The target is the GSKIP domain-containing protein from Cryptosporidium.

Target sequence: MKELVNIVEVLKTDYTDIVKDVKIIQETHNYINLIAYIKRDDCIEKFVLTLDSRGFKILKGKLDNLEGEIYESIESLLQTITPNNWIKYIEDFLRKIVN

Starting binder: SPKEEAQKKEVKILLEKVIDNAQQMNVVFGGGGYTPADIAEIIRLDKQALKYLKQAINVLEAMPKSPENVKVLAQVKKFYRPLDDFKKFLEAKQ

Nothing here is measured in a laboratory: every structure and every effect is a computed prediction.

## Design 1: V18I, A22V, N26F

Swapping in V18I, A22V and N26F is predicted to give a weaker binder. On the starting binder's helix 1, V18 rests against target L94 and N26 against target I87, while A22 grazes target I87 and E91. The variant cannot be placed reliably, so crowding by the larger side chains is only a guess. The start remains the working design.

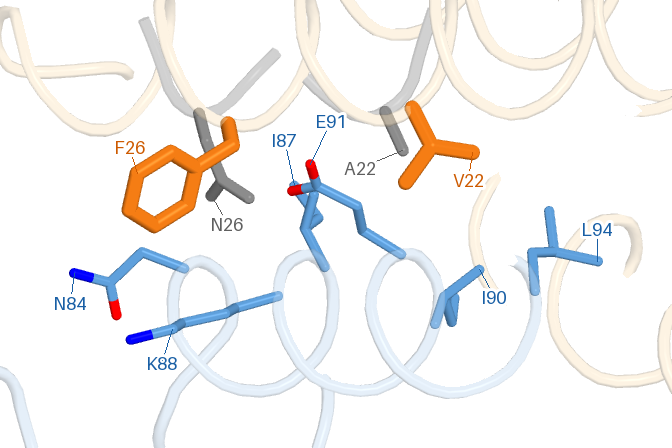
N26F and A22V near target I87, E91 and L94, with old side chains gray, new ones orange and target residues blue. Each close-up shows one of several predicted models, with close polar atoms joined by dashes; the text goes by what most predictions agree on, which may be fewer bonds.

## Design 2: F29L, G30K, L90Y

On this prediction, F29L, G30K and L90Y would make binding much stronger. Binder L29 keeps the phenylalanine's contacts with target P83 and N84. K30 now brushes target N84 and Y90 target P83, while binder N26 stops packing against target I87. These small shifts neither explain the gain nor single out a substitution. All three enter the working design.

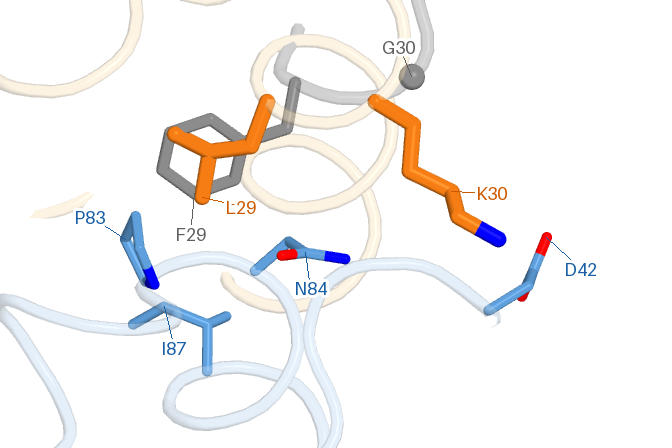
F29L and G30K near target P83, N84 and I87.

## Design 3: I19R, L29V, F86Y

Should I19R, L29V and F86Y be made, recognition of the target is expected to deteriorate sharply. In the working design, I19 meets target L94 and R95, L29 meets target P83 and N84, and F86 on helix 3 spans target Q79, P83, W86 and I87. No reliable complex emerges. Repulsion between the arginine and target R95 is one possible cause.

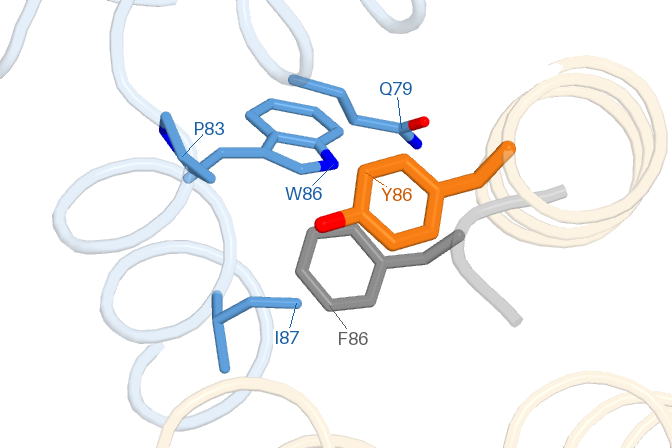
F86Y near target Q79, P83, W86 and I87.

## Design 4: I19W, D85N

Following I19W and D85N, the modelled complex is far less stable. Binder D85 only skims target Q79, whereas I19 sits against target L94 and R95, where tryptophan may be too bulky. The variant's placement is too uncertain to confirm this.

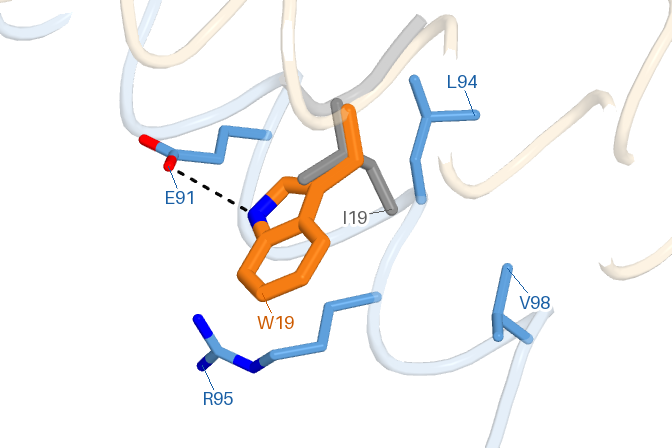
I19W near target E91, L94, R95 and V98.

## Design 5: P82L

The predicted consequence of P82L is greatly strengthened binding. The proline on binder helix 3 hardly reaches target E75, Q79 and W86; leucine settles against target E75, W86 and I90. Binder F79 also trades target Y89 for L94 and I97. Leucine probably fills a hydrophobic gap, and removing proline may steady the helix. The working design takes P82L.

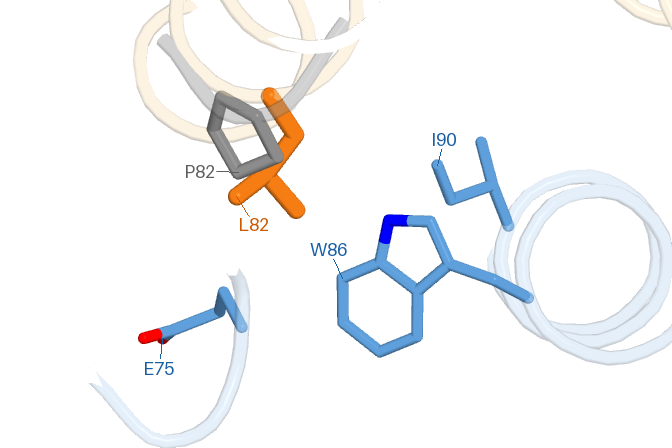
P82L near target E75, W86 and I90.

## Design 6: L29M, F86L

Swapping in L29M and F86L leaves a much weaker binder in the prediction. Binder M29 retains target P83, N84 and I87, but L86 keeps only target Q79, losing P83, W86 and I87. The missing ring is the likelier cause, and added contacts along helix 1 do not compensate.

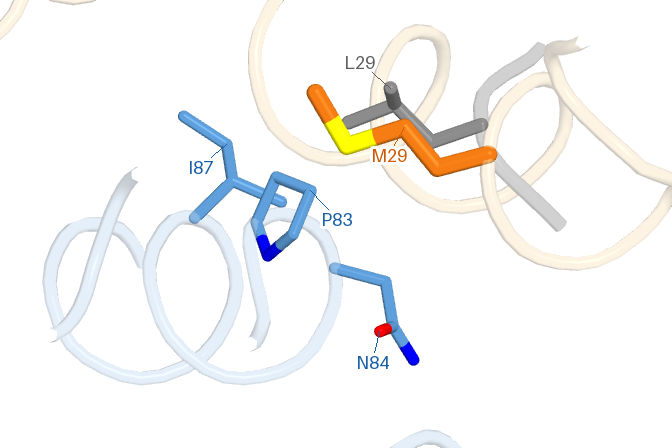
L29M near target P83, N84 and I87.

## Design 7: Q23N

As modelled, Q23N would make binding about the same. Binder Q23 hydrogen-bonds to target E91, which the shorter asparagine scarcely reaches. That bond appears to contribute little. The working design keeps Q23.

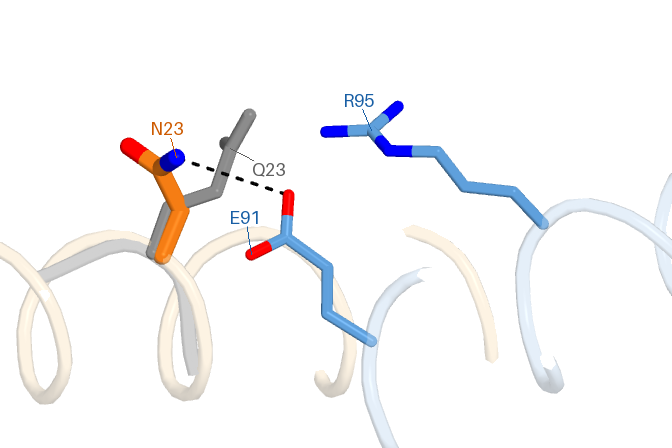
Q23N near target E91 and R95.

## Design 8: K12A, I19V, F89K

With K12A, I19V and F89K, predicted recognition deteriorates greatly. Binder A12 largely lets go of target V98, while V19 still reaches target L94 and R95 and adds E91. K89 keeps target Q79 but replaces packing against target T80 with a hydrogen bond, and binder L82 loses target I90. Reduced nonpolar contact on both helices may account for the loss.

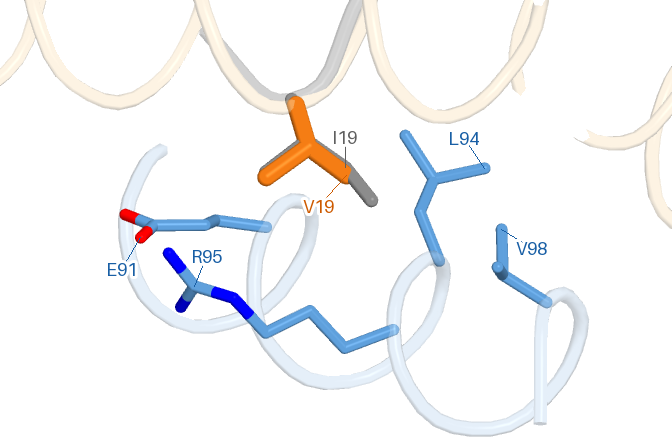
I19V near target E91, L94, R95 and V98.

## Design 9: Y34D, F79V

Following Y34D and F79V, the computed complex is more stable. Binder loop position 34 makes no lasting target contact either way. V79 keeps target F93 and L94 but gives up I90 and I97. Meanwhile binder I19, Q75 and L83 gain target E91, F93 and I90, respectively. The smaller valine may let its neighbours settle closer, though an effect of D34 cannot be excluded. Both join the working design.

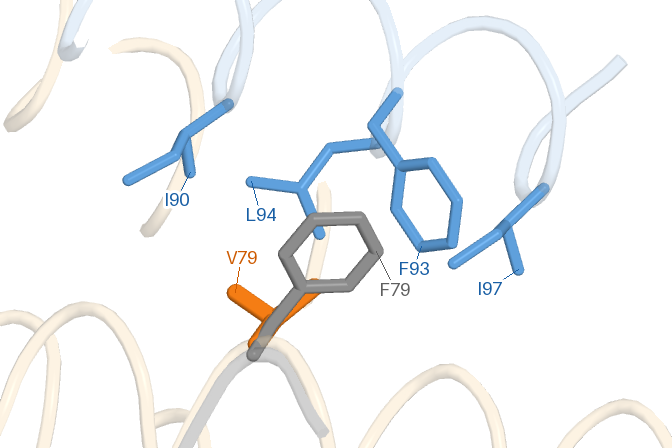
F79V near target I90, F93, L94 and I97.

## Design 10: N26R, F89M, Y90M

The expected consequence of N26R, F89M and Y90M is roughly preserved binding. Binder R26 lies against target I87 and K88 and forms a salt bridge with target E91. M89 retains target Q79 and T80, but M90 loses target P83 and binder F86 loses target W86. Gains and losses may cancel, and none of the three is kept.

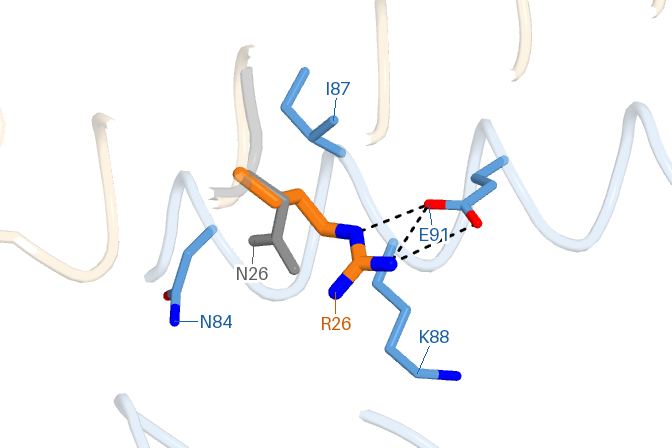
N26R near target I87, K88 and E91.

## Design 11: V79Y, F86H, F89L

Swapping in V79Y, F86H and F89L is predicted to leave a far weaker binder. Binder Y79 exchanges target L94 for I90, H86 loses target P83 and W86, and L89 loses target T80. Binder L82 and L83 both come off target I90. Renewed bulk at 79 and a smaller, more polar ring at 86 plausibly unsettle helix 3.

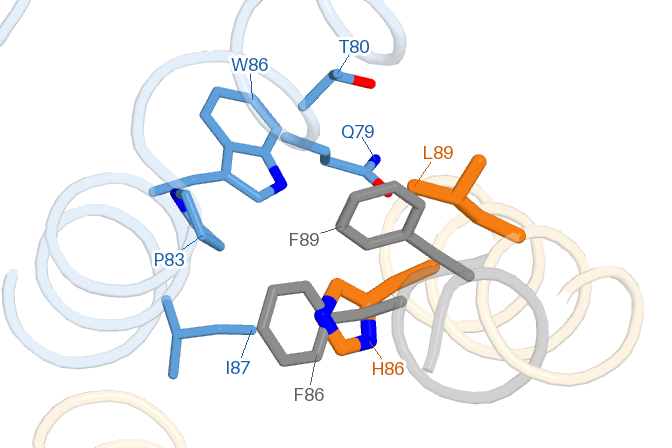
F86H and F89L near target Q79, T80, P83 and W86.

## Design 12: F89M

On this prediction, F89M would make little difference to binding. Methionine covers target Q79 and T80 as phenylalanine does, suggesting that this site needs nonpolar reach more than a ring. The working design retains F89.

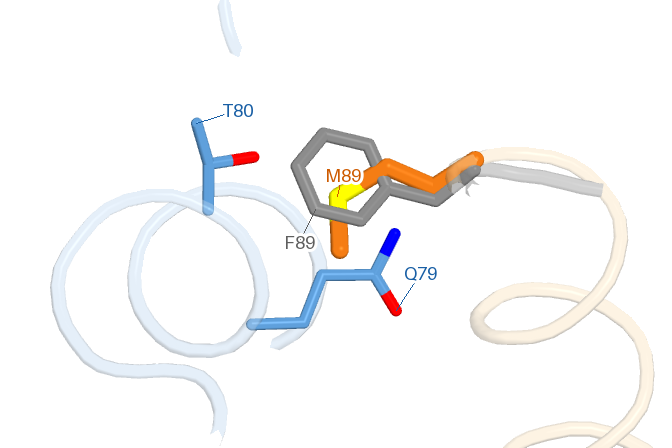
F89M near target Q79 and T80.

## Design 13: N21L, K47G

Should N21L and K47G be made, recognition is expected to continue essentially unaltered. Neither binder position, on helices 1 and 2 respectively, engages the target steadily before or after, which fits the result. Neither substitution is kept.

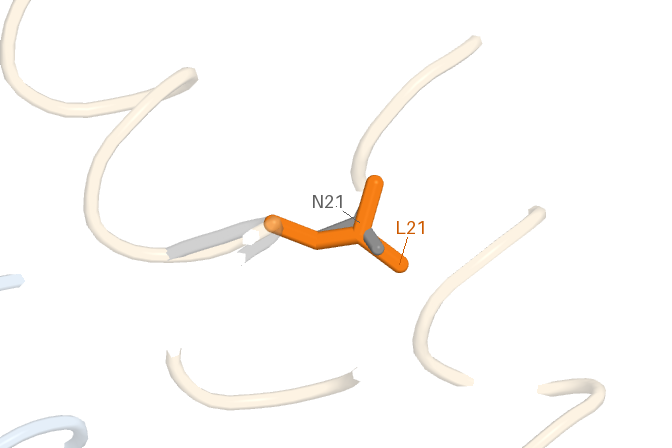
N21L, with no target residue near enough to be drawn.

## Design 14: V76I, R81Q, D85W

Following V76I, R81Q and D85W, the modelled complex is less stable. Binder I76 makes fuller contact with target I97. Q81 loses the arginine's slight touch on target E75, which now meets binder W85 and forms a salt bridge with binder K78. These mostly added contacts do not explain the decline.

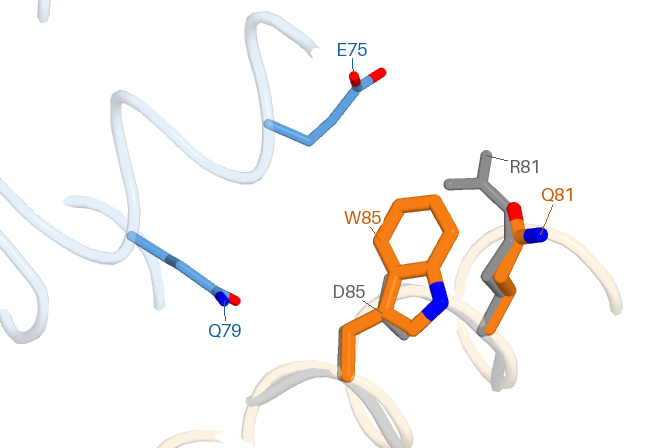
D85W and R81Q near target E75 and Q79.

## Design 15: A22R, Q23I, V72I

The computed consequence of A22R, Q23I and V72I is weakened binding. Binder R22 presses against target I87 and forms a salt bridge with target E91, while I23 loses the hydrogen bond to that glutamate. Binder position 72 still only grazes target I97. Since Q23N gives up the same bond harmlessly, bulk at 22 is a reasonable suspect.

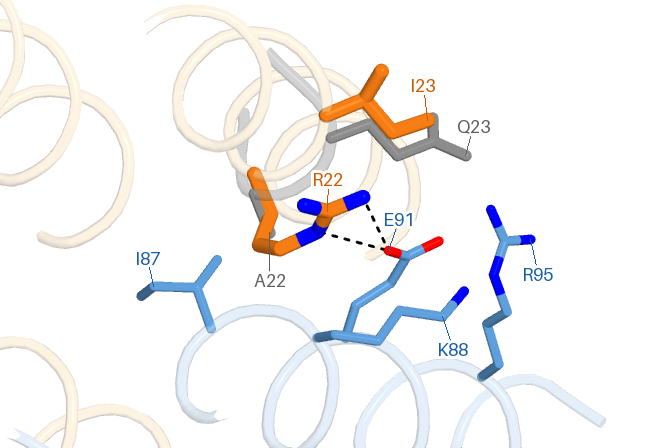
A22R and Q23I near target I87, E91 and R95.

## Design 16: V18S, A22W

Swapping in V18S and A22W is expected to give a weaker binder. Binder S18 retains little of valine's contact with target L94. W22 spreads over target I87, I90, E91 and L94, while binder I19 and Q23 lose target E91. The tryptophan may displace its neighbours, and polar serine is probably a poor partner for leucine.

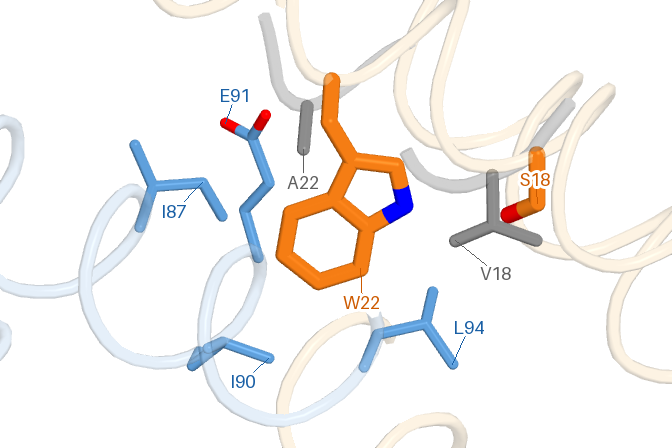
A22W and V18S near target I87, I90, E91 and L94.

## The best design and what the target favors

Design 9 ranks best, with predicted binding far stronger than the start's. It carries F29L, G30K, Y34D, F79V, P82L and L90Y, and its interface is modelled with confidence.

Final binder: SPKEEAQKKEVKILLEKVIDNAQQMNVVLKGGGDTPADIAEIIRLDKQALKYLKQAINVLEAMPKSPENVKVLAQVKKVYRLLDDFKKFYEAKQ

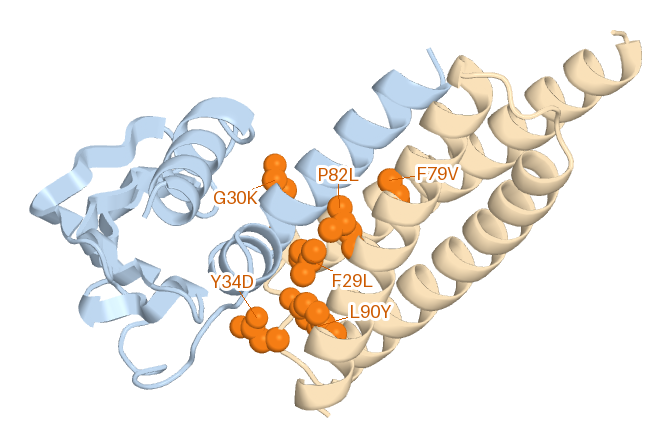
The final complex, with the target pale blue, the binder pale orange and side chains that differ from the start as orange spheres.

The predictions favor a largely nonpolar face, formed by binder helices 1 and 3, against the target's helical surface from E75 to V98. On helix 3, the clearest preference is leucine over proline at 82, reaching target W86 and I90. Grouped substitutions also point to phenylalanine at 86, over target P83, W86 and I87, and compact valine at 79, against target F93 and L94. Binder L83 and Y90 extend this face, and position 89 accepts phenylalanine or methionine.

On helix 1, the favored design uses medium-sized hydrophobic residues: V18 and I19 against target L94, and M25 and L29 against target I87. Alanine appears to suit binder position 22, and the hydrogen bond from binder Q23 seems dispensable.

The predictions argue against enlarging binder position 22 or replacing binder I19 or F86, although each warning rests on combined substitutions. Extra salt bridges or contacts are not enough reason to keep a change, since several designs gain them with no improvement in predicted binding.